# Mutating a nanobody against a MoaD family protein

The target is a MoaD family protein from Eubacteriales.

Target sequence: MIEIRLKTILGIVNLVGGLKEQKVYIEQDARVFDLLEILVLKYGHEFKQKIFDDSMEINRGIAMFINGRNIYALDGLKTKLCLGDEFLIFPPVGGG

Starting nanobody, numbered sequentially along the chain: EVQLVESGGGLVQAGGSLRLSCVASGITYLSYRMAWYRQPPGNERDWVATIYYTDTEYADSVKGRFTVSRDNAKNTLYLQMNSLEPEDTATYYCWDYARKIWGQGTLVTVSS

The two are predicted to dock like this:
């Protein structure tokens, strides 16, 4: 298991138990999609609907960052996670 | 509540083909990371193939002959098995990594 620091803001915070920051433990060699699936299983339907469309692709306007870098500048949902990574979920906001 | 049910197994002659299905019920989406395993008679359960998001991996013994795929609209995982050999005889199981659940298994028997 490796430890990831999950950060959320705005409307996402209430969907993850009211925590702006929390530690999440995932399997070694996990990727972004693995982390997101663990969060869906933990926080349920409202989180899933906020983040994913019906095809389990990321809803437009949702942004995700690993250590300050947008995941689509990396390998997107297939980006590997490492011990101690900071993962940030941004919801759609006015002005982006 | 959440269940995986395999189907499509049967008796087939060497050189033949079968397509296995694994239908997930009690869920609204098929997990990103799914696998096929098989258990030959009297042996341990062996990894066959994994699909994870858009990528696939295969055990060397089935590479080029087996293809794993998914249909998210039907919550179904598939295993297309071609050029079957007697050594492929086993009970085939699907595995959901995130939910940590096995299917019930479907028996494939390949005769020479």
């Amino acid at each position: 298991m490796i430890e990831i620091r999950l950060k959320t803001i705005l409307g996402i915070v209430n969907l993850v138990g009211g925590l702006k920051e929390q530690k999440v433990y995932i399997e070694q060699d996990a990727r972004v999609f693995d982390l997101l699936e663990i969060l869906v299983l933990k926080y349920g339907h409202e989180f899933k609907q906020k983040i994913f469309d019906d095809s389990m692709e990321i809803n437009r306007g949702i942004a995700m960052f690993i250590n300050g870098r947008n995941i689509y500048a990396l390998d997107g949902l297939k980006t590997k996670l490492c011990l101690g990574d900071e993962f940030l979920i941004f919801p759609p906001v006015g002005g982006g | 509540e959440v269940q995986l049910v395999e189907s499509g197994g049967g008796l087939v002659q060497a050189g033949g083909s079968l397509r296995l299905s694994c239908v997930a019920s009690g869920i609204t989406y098929l997990s990103y990371r799914m696998a096929w395993y098989r258990q030959p008679p009297g042996n341990e359960r062996d990894w066959v193939a994994t699909i994870y998001y858009t990528d696939t991996e295969y055990a060397d013994s089935v590479k080029g002959r087996f293809t794993v795929s998914r249909d998210n609209a039907k919550n179904t995982l598939y295993l297309q098995m071609n050029s079957l050999e007697p050594e492929d005889t086993a009970t085939y199981y699907c595995w959901d990594y995130a939910r940590k659940i096995w299917g019930q298994g479907t028996l494939v028997t390949v005769s020479s």

All the structures here, and all verdicts on binding, come from computation rather than measurement.

## 1. Y29->E/Y53->L/R99->F

Our first mutant ranks worse, so the starting design remains the running best. In that design, Y29 lies against target E37, V40, K48 and M56, Y53 against target F33, L77 and K78, and R99 against target L41. The mutant cannot be placed reliably, so we cannot say which change matters.

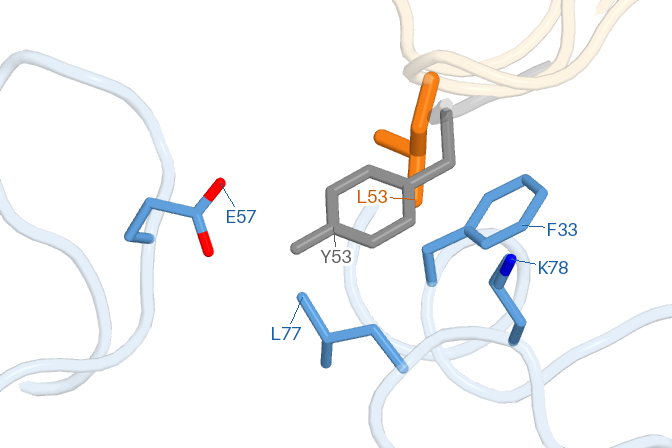
Y53->L laid onto the earlier pose near target F33, E57, L77 and K78, with the old side chain gray, the new one orange and target residues blue. These views use one predicted model apiece and draw its polar contacts as dashes; some don't hold up in repeat predictions, and the text doesn't count them.

## 2. A98->F

This mutation is predicted to improve binding and gives us a new running best. In CDR3, alanine reaches only target E37, while phenylalanine also covers I38 and L41. The ring probably buries hydrophobic helix surface that a methyl group leaves exposed.

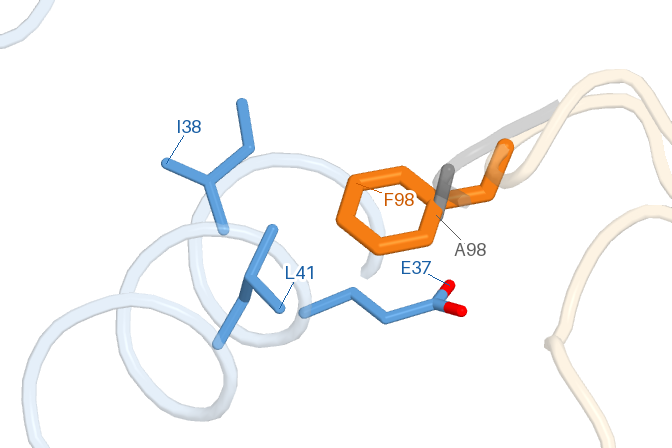
A98->F with target E37, I38 and L41.

## 3. Y29->Q/Y53->G

The pair is predicted to bind more weakly, and we drop it. Q29 hydrogen-bonds to target K48 but gives up target E37 and V40. G53 loses the ring's contacts with target F33, L77 and K78. Either loss could be responsible.

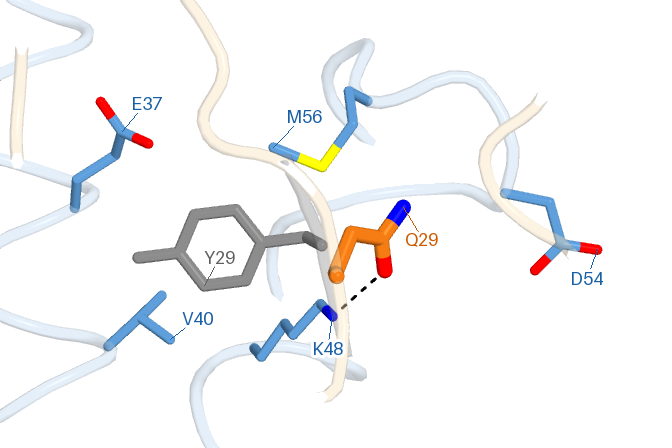
Y29->Q with target E37, V40, K48 and M56.

## 4. R33->K

Lysine ranks worse, so arginine stays. In CDR1, R33 rests on target F33 and forms a salt bridge with D34, despite the like charge of target R31 nearby. K33 keeps the charge but finds no lasting partner, perhaps because it is shorter.

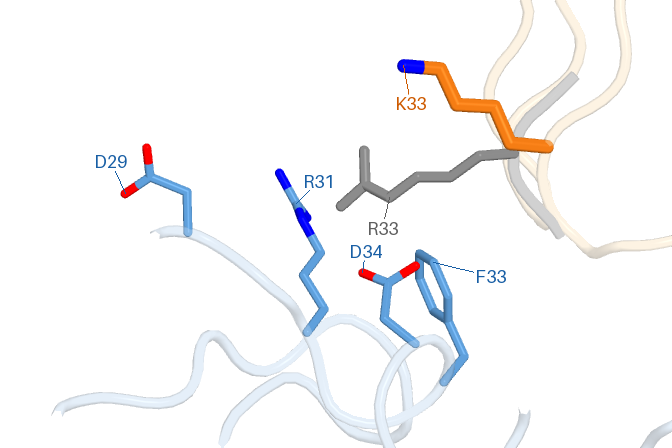
R33->K with target R31, F33 and D34.

## 5. Y32->L/R33->M/F98->S

This mutant ranks far worse and is discarded. It removes Y32's ring from target F33, E37 and M56, R33's charge from target D34, and F98's ring from the hydrophobic patch. With no dependable model of the complex, we cannot separate these losses.

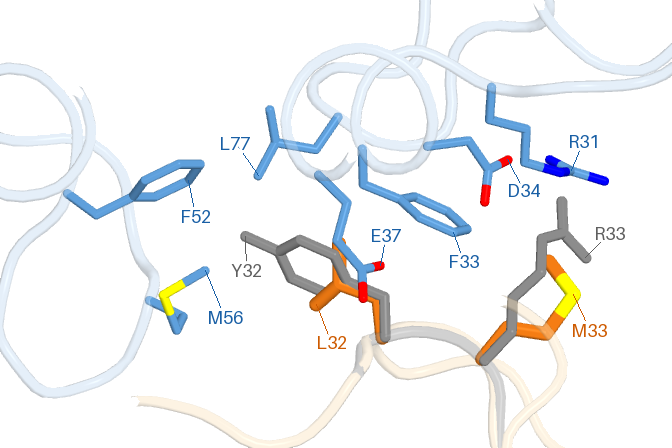
Y32->L/R33->M laid onto the earlier pose near target F33, D34, E37 and M56.

## 6. Y29->F/Y32->L/Y53->F

We again get much weaker predicted binding and keep the running best. These tyrosines hydrogen-bond to target E37, the M56 backbone and E57, respectively, and every replacement lacks a hydroxyl. That may matter, as may the lost ring at 32, but the mutant's position is too uncertain to tell.

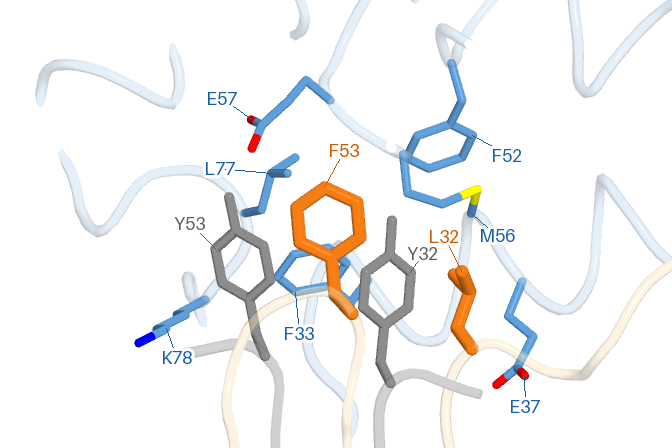
Y32->L/Y53->F with target F33, E37, M56 and E57.

## 7. Y32->W/Y52->I

Together these are predicted to stabilize the complex, and both enter the running best. W32 keeps an aromatic ring against target F33 and M56, though without tyrosine's hydrogen bonds. In CDR2, I52 settles against target F33, which Y52 only grazed. A closer nonpolar fit is plausible, but neither mutation is tested alone.

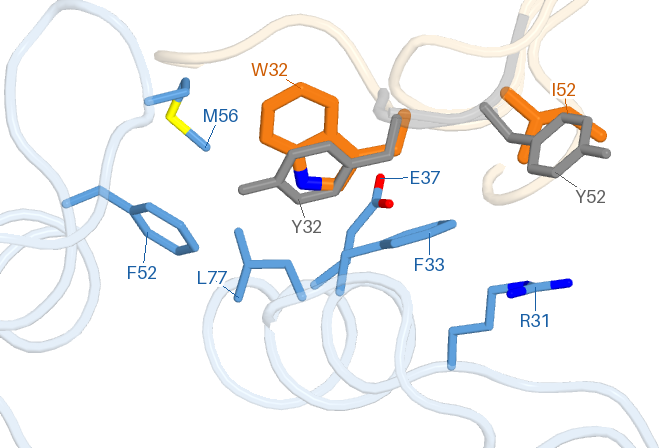
Y32->W/Y52->I with target R31, F33, E37 and M56.

## 8. T28->R/D55->G

This pair ranks far worse and is set aside. T28 only brushes target K48, so arginine could bring like charges together, while glycine removes D55's salt bridge to target K78. Both explanations are tentative, since no trustworthy arrangement emerges.

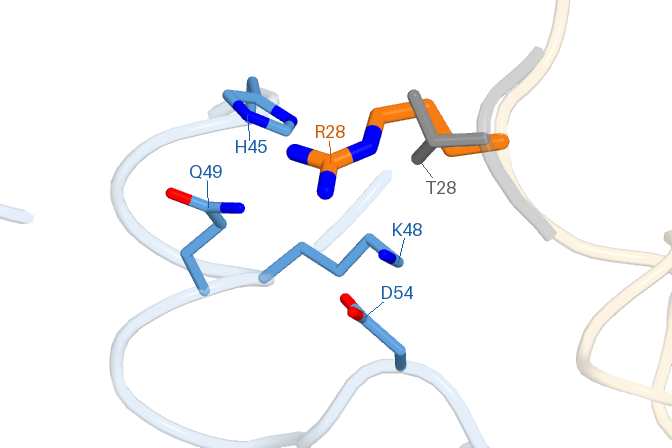
T28->R laid onto the earlier pose near target H45, K48, Q49 and D54.

## 9. Y29->R/S31->G/I52->L

Predicted binding is greatly impaired, and the running best stands. Y29 and S31 both hydrogen-bond to target E37, and I52 touches target F33. Disturbing them together leaves no credible placement and no single culprit.

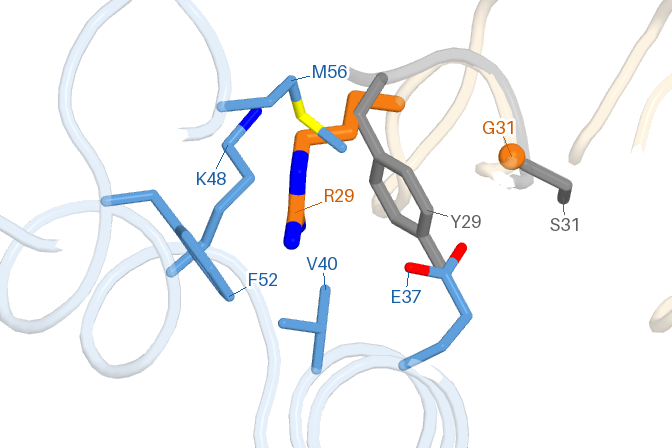
Y29->R/S31->G with target E37, V40, K48 and M56.

## 10. R99->Y

This mutant is predicted to bind more tightly and becomes the running best. R99 had come to form a salt bridge with target E37, whereas Y99 merely skims target L41, so the local contacts don't explain the gain.

Look instead at CDR1. Binder I27 now meets target H45 and makes a backbone hydrogen bond to K48, and binder T28 meets target G44, while binder Y29 leaves target E37, V40 and M56. The benefit may come from this rearrangement.

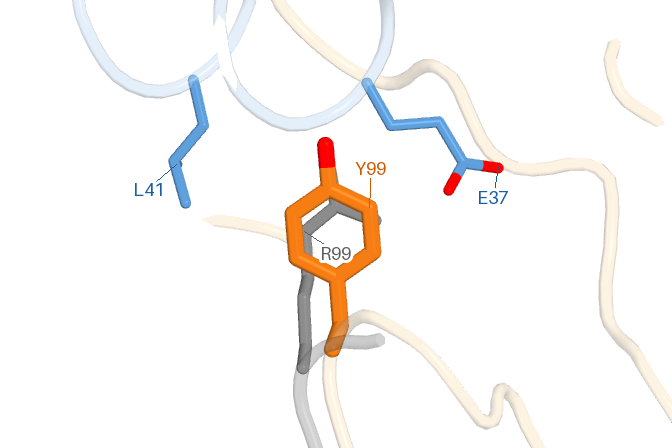
R99->Y with target E37 and L41.

## 11. R33->K/T54->D/Y97->K

The combination ranks better, and we carry all of it forward. K33 now forms salt bridges with target D34 and E37, without arginine's close approach to target R31. D54 turns a glancing contact with target K78 into a salt bridge. Position 97 has no persistent target contact before or after.

Recall that R33->K alone ranked worse in an earlier background. Its effect may depend on its surroundings, or the other mutations may supply the gain.

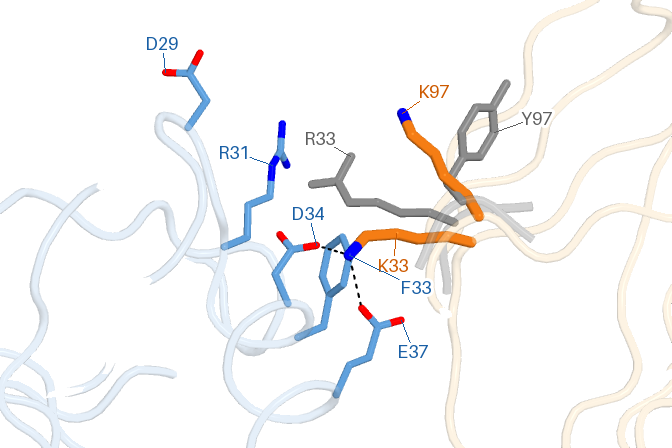
R33->K/Y97->K with target R31, F33, D34 and E37.

## 12. K33->R/I52->D/F98->A

This mutant is predicted to destabilize the complex substantially, so we leave it behind. R33 loses lysine's salt bridges and sits near target R31 again. D52 pairs with that arginine but abandons target F33, and A98 no longer reaches target I38 or L41. The new charge pair apparently cannot offset these losses.

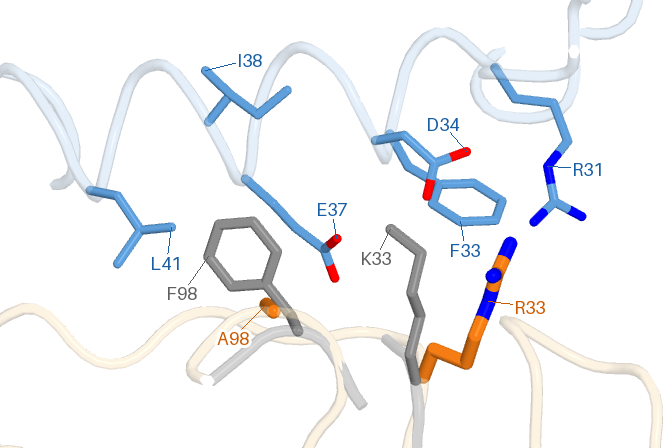
K33->R/F98->A with target R31, D34, E37, I38 and L41.

## 13. K33->Y/Y53->F/F98->L

The result ranks far worse and is not kept. It removes the charge facing target D34 and E37, the hydroxyl of the ring beside target L77 and K78, and the aromatic ring over target I38 and L41. The modelled complex is too uncertain to apportion blame.

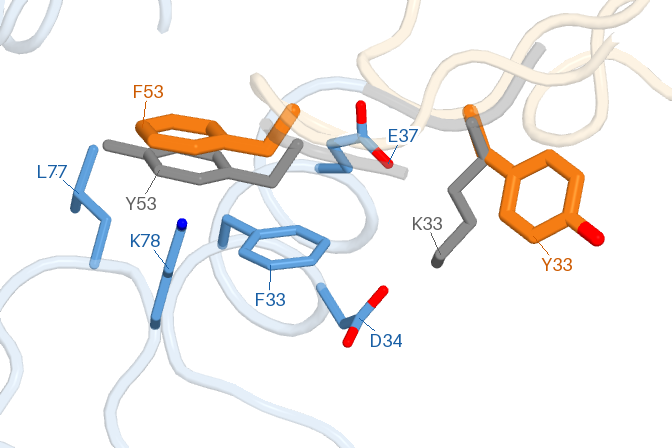
K33->Y/Y53->F with target F33, D34, E37, L77 and K78.

## 14. I27->L/F98->D

Here predicted binding is much weaker, so the running best is unchanged. L27 keeps the backbone hydrogen bond to target K48 but loses target H45. D98 replaces a hydrophobic ring with a negative charge beside target E37, which also loses its salt bridge to binder K33. Repulsion and lost packing probably both contribute.

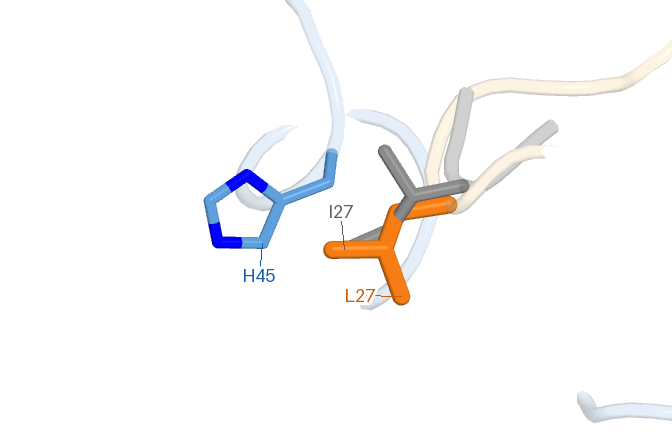
I27->L with target H45.

## 15. F98->Y

Adding this hydroxyl ranks far worse, and phenylalanine stays. Y98 gains a hydrogen bond to target D34 but loses I38. Binder K33 also loses its salt bridge to target E37, and binder W32 its backbone hydrogen bond there. The hydroxyl seems to shift the ring and unsettle its neighbours.

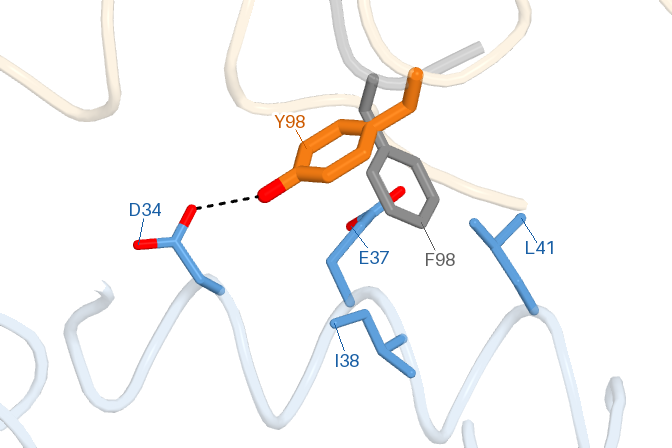
F98->Y with target D34, E37, I38 and L41.

## 16. D55->N

This mutation is predicted to impair binding severely and is rejected. Asparagine is about the size of aspartate but neutral, so it cannot keep the salt bridge to target K78. No reliable placement survives, suggesting that the charge matters even with binder D54 next door.

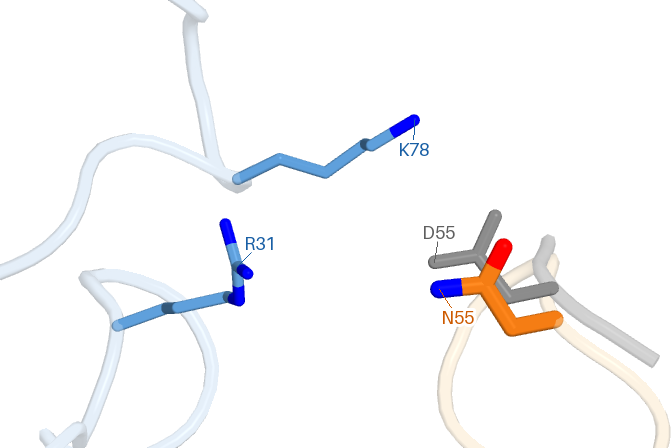
D55->N with target R31 and K78.

## What this target wants

The best design overall is mutant 11, which ranks far better than the start and has a confidently predicted interface. It carries Y32->W/R33->K/Y52->I/T54->D/Y97->K/A98->F/R99->Y.

Final sequence: EVQLVESGGGLVQAGGSLRLSCVASGITYLSWKMAWYRQPPGNERDWVATIIYDDTEYADSVKGRFTVSRDNAKNTLYLQMNSLEPEDTATYYCWDKFYKIWGQGTLVTVSS

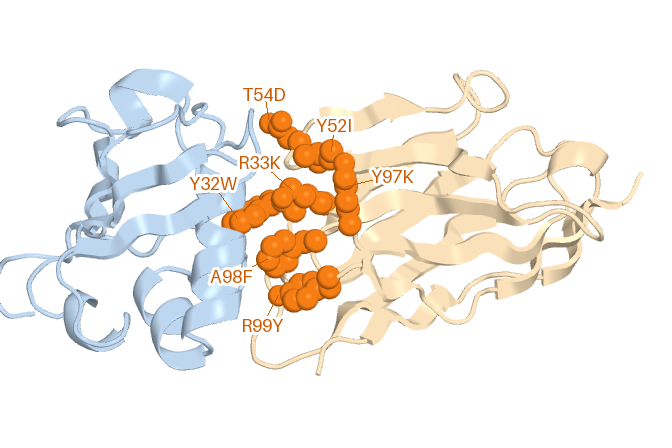
The whole final complex, with the target pale blue, the binder pale orange and side chains that differ from the start as orange spheres.

The predictions favor nonpolar packing flanked by complementary charges. The clearest preferences, from single mutations, are phenylalanine at binder position 98, over target E37, I38 and L41, and aspartate at 55, facing target K78. Tyrosine is also preferred to arginine at 99, perhaps indirectly.

With less direct evidence, they favor bulky side chains around target F33: W32, I52 and Y53 on the binder. They also favor K33 facing target D34 and E37 in this background, and D54 beside target K78. Binder residues 27 to 29 hold the edge at target G44, H45 and K48, partly through their backbone, while binder L30 covers target V40, F52 and M56.

The predictions argue against shrinking F98 or making it polar, neutralizing D55, and trading established hydrophobic contacts for an isolated hydrogen bond or salt bridge.